# Minibinder mutations against a gammaproteobacterial HMA domain-containing protein

A tyrosine on a helix, just past a pair of cysteines in the sequence, was the most distinctive residue of this site. The target was an HMA domain-containing protein from Gammaproteobacteria, and the binder was a helical 65-residue minibinder. Every structure and effect described here came from computational prediction, not from measurement.

Target sequence: MNALNALPPVRRGALGFLLLFSAGLAPASADASIRFVQQEIRGMDCAPCAYGMQKSLLKLSGVQNVQVSLNDAMGTLILAPGNDVTFEQIRDVVRDGGFKPMAATARIAGTLKRDRDLWTLTTQDGRQYRLDVGTSASDRLQALSGARQVLATVQVPADAEPVGHLRVEDVSELTE

Starting binder: PTATERAYERVFEEMRRRNPGADGDVERSFREFYEEMRDRLDDDDDEELFVSFFRNKYEEELRRQ

The two are predicted to dock like this:
Amino acid sequence: MNALNALPPVRRGALGFLLLFSAGLAPASADASIRFVQQEIRGMDCAPCAYGMQKSLLKLSGVQNVQVSLNDAMGTLILAPGNDVTFEQIRDVVRDGGFKPMAATARIAGTLKRDRDLWTLTTQDGRQYRLDVGTSASDRLQALSGARQVLATVQVPADAEPVGHLRVEDVSELTE
Amino acid sequence: PTATERAYERVFEEMRRRNPGADGDVERSFREFYEEMRDRLDDDDDEELFVSFFRNKYEEELRRQ
């Protein structure tokens, strides 16, 4: 009784399965995107203006919450991880409302890279920002040069489009 | 009542319930803000948009205490 002779050839195509060598696993999942923006807005001088601005900013896909303050002349946005919102899109909403976007403060997650004496931050959509680093942030950036991703608190200048330079106020390692 | 008026009343009662010791100046400032809105907005927007906006304003007034 020799059932082995009935073995079919296993040439099912060597598709094997190879598969699976799940390789290494860099933990690559941090969502490198804008997380928080305080956008200064000039020209909002009435409550209906502020309401309209809140409504328009909430329509951006990826924005979770918006607070608009007449007293502070400011729109504050909280953004979902993994969004593709850009500073230019926020500015466009402000301009479409009839107002002028000024400087902003933001928190932005990204990959920190160094090229000689230039630091850049890259978000998941491939945008790169050059980081202008003051004395107080320089030591923290150097300590983070091996980190995979960082969360930076930055000033966004009013006068450049596209936004290419961010002034770093603080930076820390982003842990998931 | 309008969507704006219903939203104002909901927020006023919600915040009064949550902040029973709130300063009368906060309540007055919030009412004055609503009066400005009601004269300038006859919007058919979803009531929840107005609720969100008014809640943010009330919370801002509380922080200014």

At the start, the binder's second helix (F33, E36, M37) and following loop (R40, L41, D45) covered the target's A47, P48, K55 and that tyrosine, Y51. The binder's third helix (L49, F50, F53, N56, E60) ran from Y51 toward the target's strand residues Q67 and S69. Each step applied one binder mutation to the running best.

## 1. F50->L

The binder carrying F50->L was predicted to outperform the starting design. Leucine, in the third helix, rested against the target's Y51 as phenylalanine had. The binder's L49 gained contact with the target's Q54 and L58, while L41, D45 and N56 gave up some contacts. The smaller side chain may have let the helix settle differently. This became the running best.

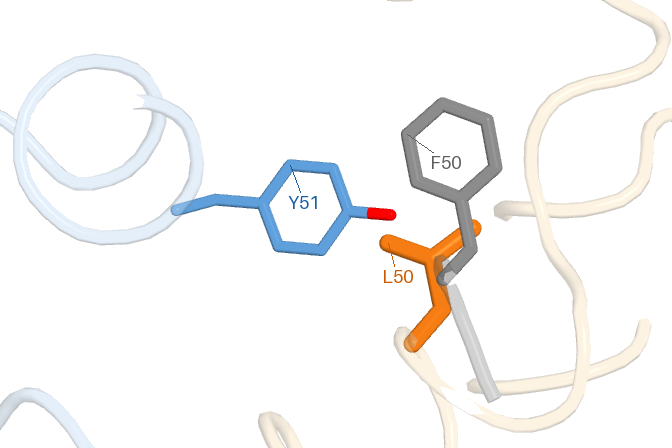
F50->L beside the target's Y51, with the old side chain gray, the new one orange and target residues blue. Dashes in these pictures mark polar contacts in a single prediction; the text follows the consensus of the predictions, so the two can differ.

## 2. L49->V

The L49->V variant was compared with the running best, and its predicted binding was judged far worse. Leucine had spanned the target's Y51, Q54, K55 and L58. Valine packed only against L58, with a backbone hydrogen bond to Q54, and the binder's D45 lost its hydrogen bond to Y51. Valine was probably too short for this patch, and L49 stayed.

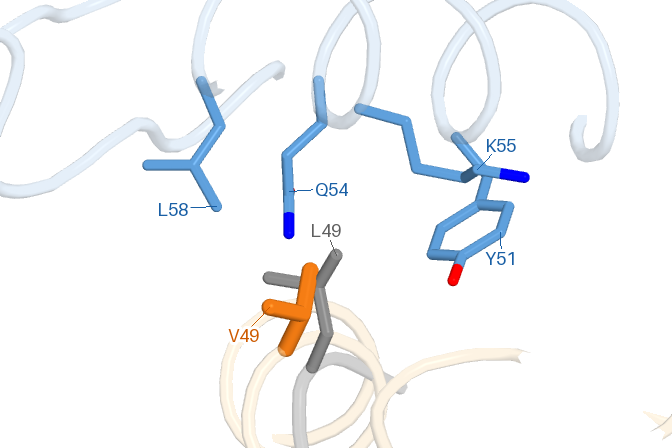
L49->V with the target's Y51, Q54, K55 and L58.

## 3. L50->M

Here L50->M was examined, and predicted binding was sharply diminished. Methionine still lay against the target's Y51, and the binder's L41 regained the target's P48. However, the binder's D45 lost its hydrogen bond to Y51, and its E36 left the target's C46. Shape therefore seemed to matter beyond hydrophobicity, and leucine was kept.

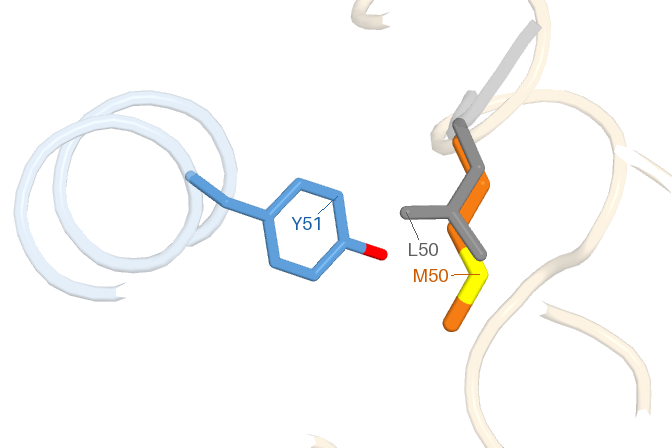
L50->M next to the target's Y51.

## 4. E61->I

With E61->I installed, the design proved an inferior binder in the model. Glutamate, late in the third helix, had hydrogen-bonded to the target's loop residue N71. Isoleucine, lacking a polar group, made no lasting contact. The binder's E36 and L49 also lost touch with the target's P48 and Q54, respectively. The mutation was dropped.

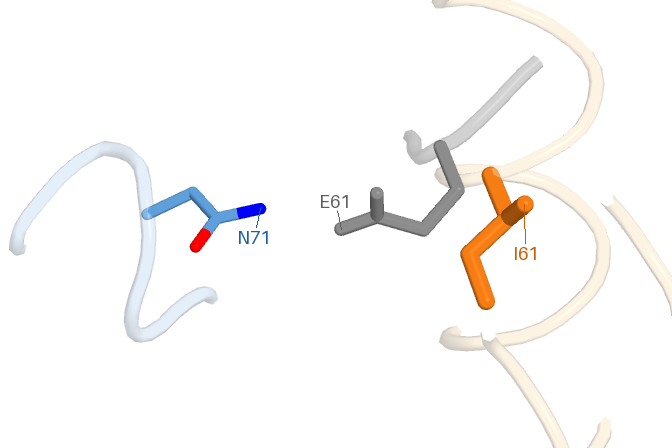
E61->I near the target's N71.

## 5. E61->V

The E61->V variant was expected to bind less strongly than the running best. Valine likewise gave up the bond to the target's N71. The binder's D45 gained packing against the target's K55 but lost its hydrogen bond to Y51. A smaller hydrocarbon apparently could not replace the carboxylate either, so E61 remained.

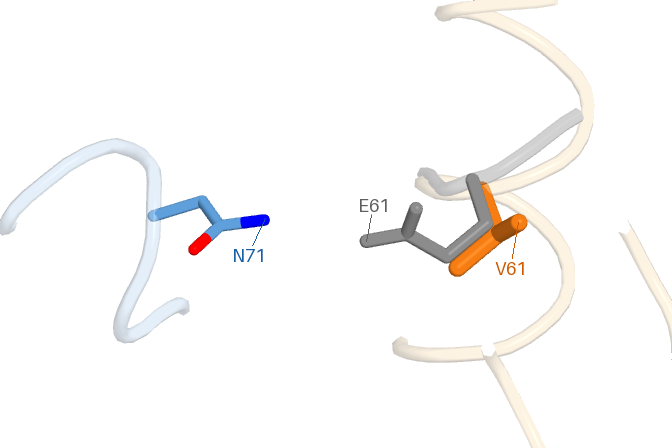
E61->V near the target's N71.

## 6. E61->W

With E61->W in place, the binder was predicted to bind the target far worse. Tryptophan only grazed the target's N71, where glutamate had formed a hydrogen bond. Bulk seemed a poor substitute for an acceptor at this polar edge, and the mutation was discarded.

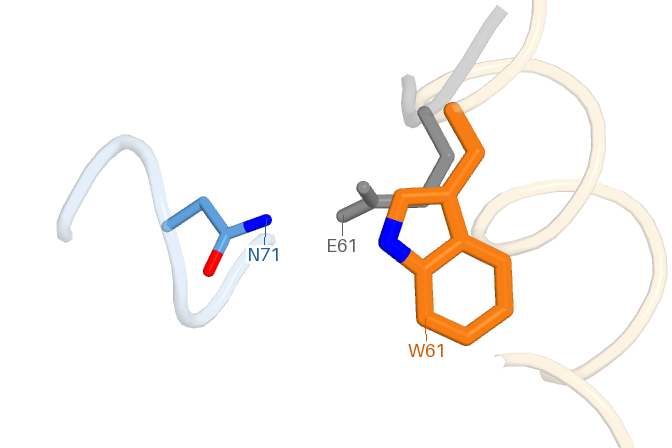
E61->W alongside the target's N71.

## 7. V26->F

The binder carrying V26->F fell far short of the running best in predicted binding. Neither side chain at this second-helix position held contact with the target. Yet the binder's E36 lost its contacts with the target's C46 and A47, while D45, N56 and E60 gained new ones with the target's K55, Q67 and N71, respectively. The large ring may have disturbed the binder's own packing. Valine was retained.

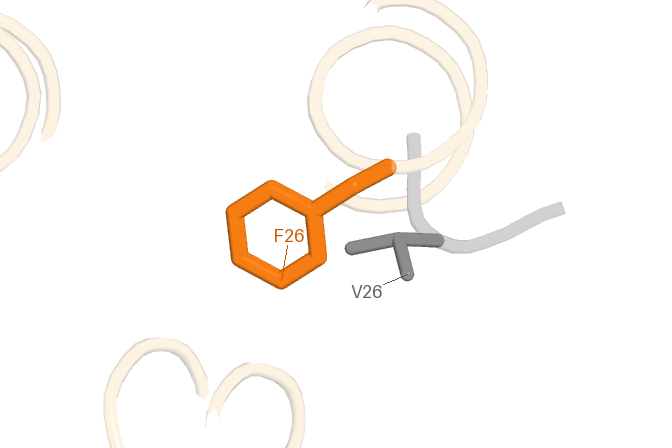
V26->F, with no target residue close enough to be drawn.

## 8. L50->Y

The L50->Y variant was assessed, and its computed binding was judged far worse. Leucine had nestled against the target's Y51, but the variant could not be placed reliably, so no contacts explained the result. Since phenylalanine had also trailed leucine, an aromatic ring may have been too bulky here. L50 stayed.

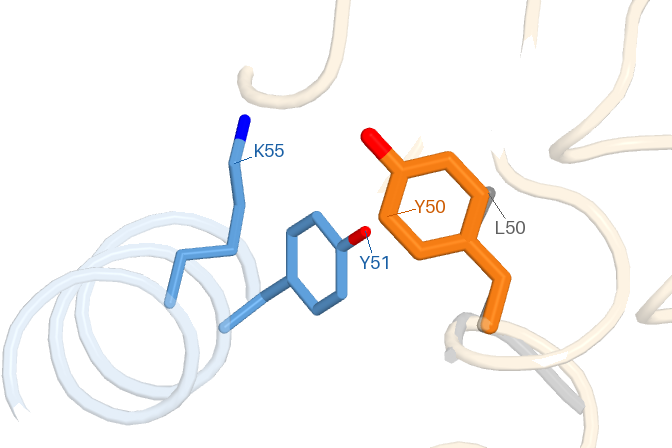
L50->Y laid onto the earlier design's pose, with the target's Y51 and K55.

## 9. E61->P

When E61->P was examined, predicted binding dropped steeply. The modelled complex was too uncertain to interpret. Proline could not supply glutamate's hydrogen bond to the target's N71, and it may also have distorted the third helix. Glutamate was again kept.

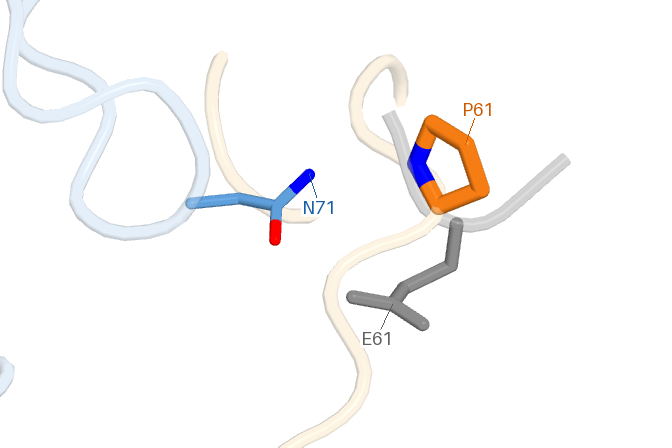
E61->P near the target's N71.

## 10. L41->V

With L41->V installed, the design was predicted to be a superior binder. This loop residue leaned on the target's Y51 both before and after, so the contacts did not explain the gain. A compact, branched side chain may simply have suited the loop better. The variant, which also carried L50, became the running best.

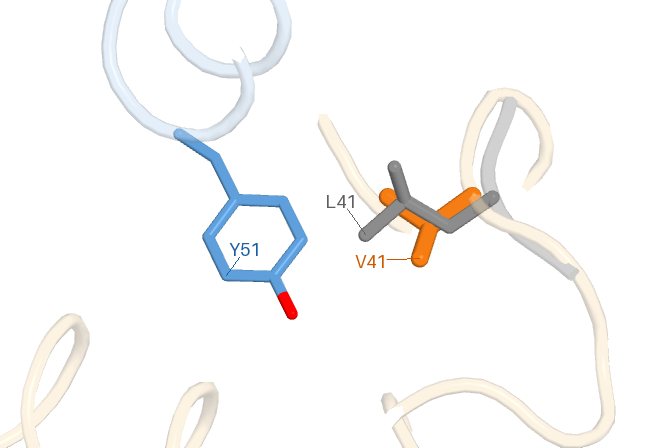
L41->V beside the target's Y51.

## 11. R63->E

The R63->E variant was expected to bind about as strongly as the running best. Neither residue, near the end of the third helix, engaged the target steadily, which probably explained why reversing the charge mattered little. The mutation was not carried forward.

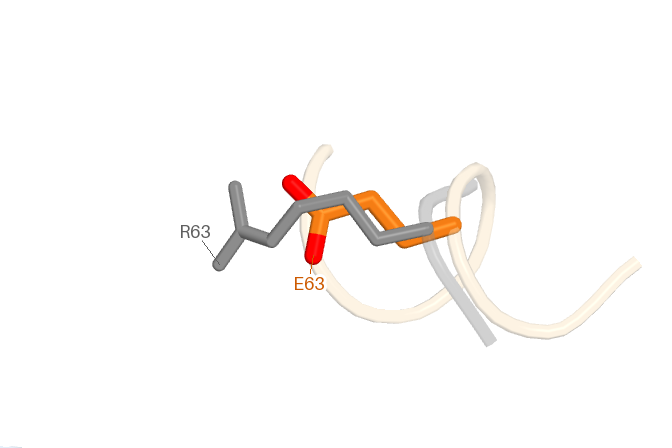
R63->E, with no target residue near enough to be drawn.

## 12. D45->L

With D45->L in place, modelled binding was far worse. The loop aspartate had packed against the target's Y51, hydrogen-bonded to it and formed a salt bridge with the target's K55. The variant yielded no trustworthy placement. Leucine could make neither polar interaction, a likely cause of the decline, and D45 was retained.

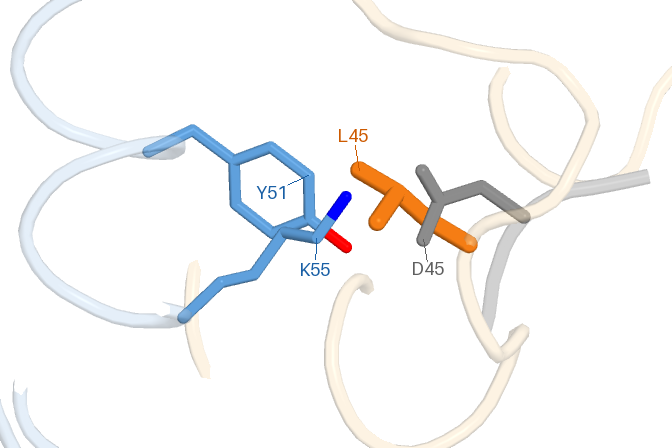
D45->L laid onto the earlier design's pose, with the target's Y51 and K55.

## 13. R64->S

The binder carrying R64->S was predicted to underperform the running best by a wide margin. Arginine, at the end of the third helix, had only brushed the target's N71, and serine made no persistent contact. The binder's distant D45 also lost its hydrogen bond to the target's Y51. The slight local change did not account for so large a drop. R64 stayed.

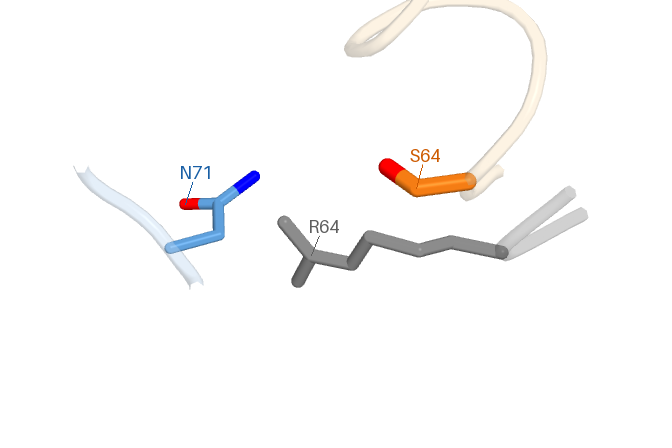
R64->S near the target's N71.

## 14. R40->M

The R40->M variant was weighed against the running best, and its predicted binding was judged much worse. Methionine in the loop still met the target's P48, but the binder shifted on the target and its D45 lost the hydrogen bond to Y51. Arginine's charged tip may have helped to position the loop, and R40 was kept.

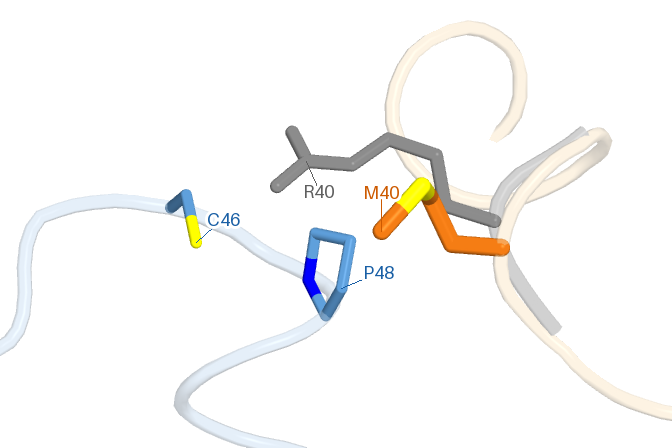
R40->M with the target's C46 and P48.

## 15. S52->Q

Here S52->Q was examined, and predicted binding was essentially unaffected. Serine, in the third helix, had made only glancing contact with the target's Q54 and Q67. The longer glutamine hydrogen-bonded to the target's N65 and the backbone of V66. Such bonds may have merely replaced bonds to water. The mutation was not adopted.

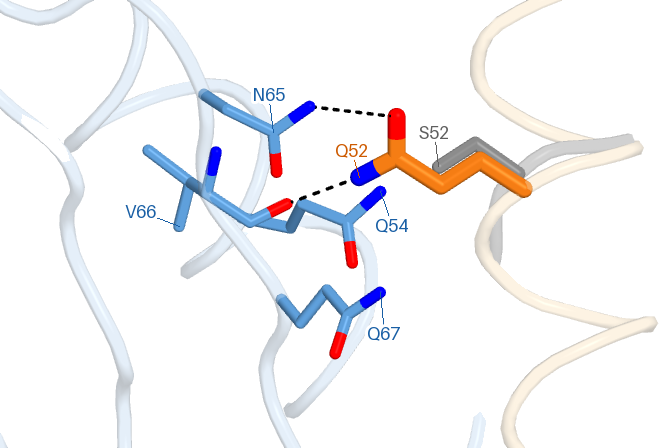
S52->Q with the target's Q54, N65, V66 and Q67.

## The best design

The best design came from step 10 and combined F50->L with L41->V. It was predicted to bind far better than the start, with a confidently modelled interface.

Final binder: PTATERAYERVFEEMRRRNPGADGDVERSFREFYEEMRDRVDDDDDEELLVSFFRNKYEEELRRQ

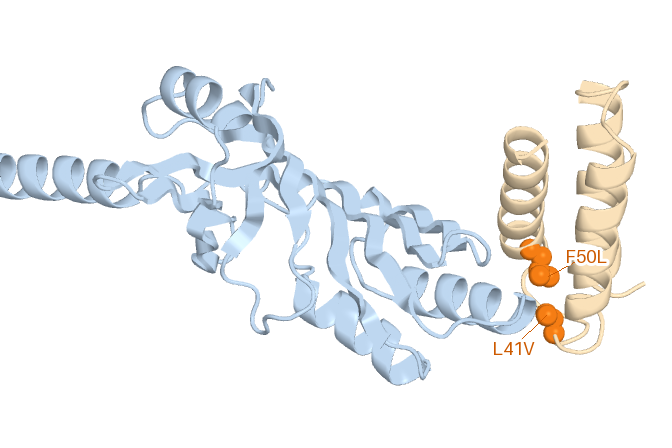
The whole final complex, with the target pale blue, the binder pale orange and the side chains that differ from the start as orange spheres.

## What this target wants from a binder

The predictions favored a closely fitted hydrophobic surround for the target's Y51, formed by the binder's M37, V41, L49, L50 and F53. Valine beat leucine at 41, but position 49 seemed to need leucine's reach. At 50, leucine beat phenylalanine, methionine and tyrosine. The binder's F33 and E36 covered the target's A47, although they, like M37 and F53, were never varied.

The favored polar anchors were the binder's D45, pairing with the target's Y51 and K55, and E61, bonding to the target's N71. Every variant seen to lose the D45 hydrogen bond had poorer predicted binding. Arginine was also preferred at binder positions 40 and 64.

The predictions argued against nonpolar replacements at binder positions 40, 45 and 61, and against a bulky ring at 26. Extra hydrogen bonds from position 52 and a charge reversal at 63 brought no predicted gain.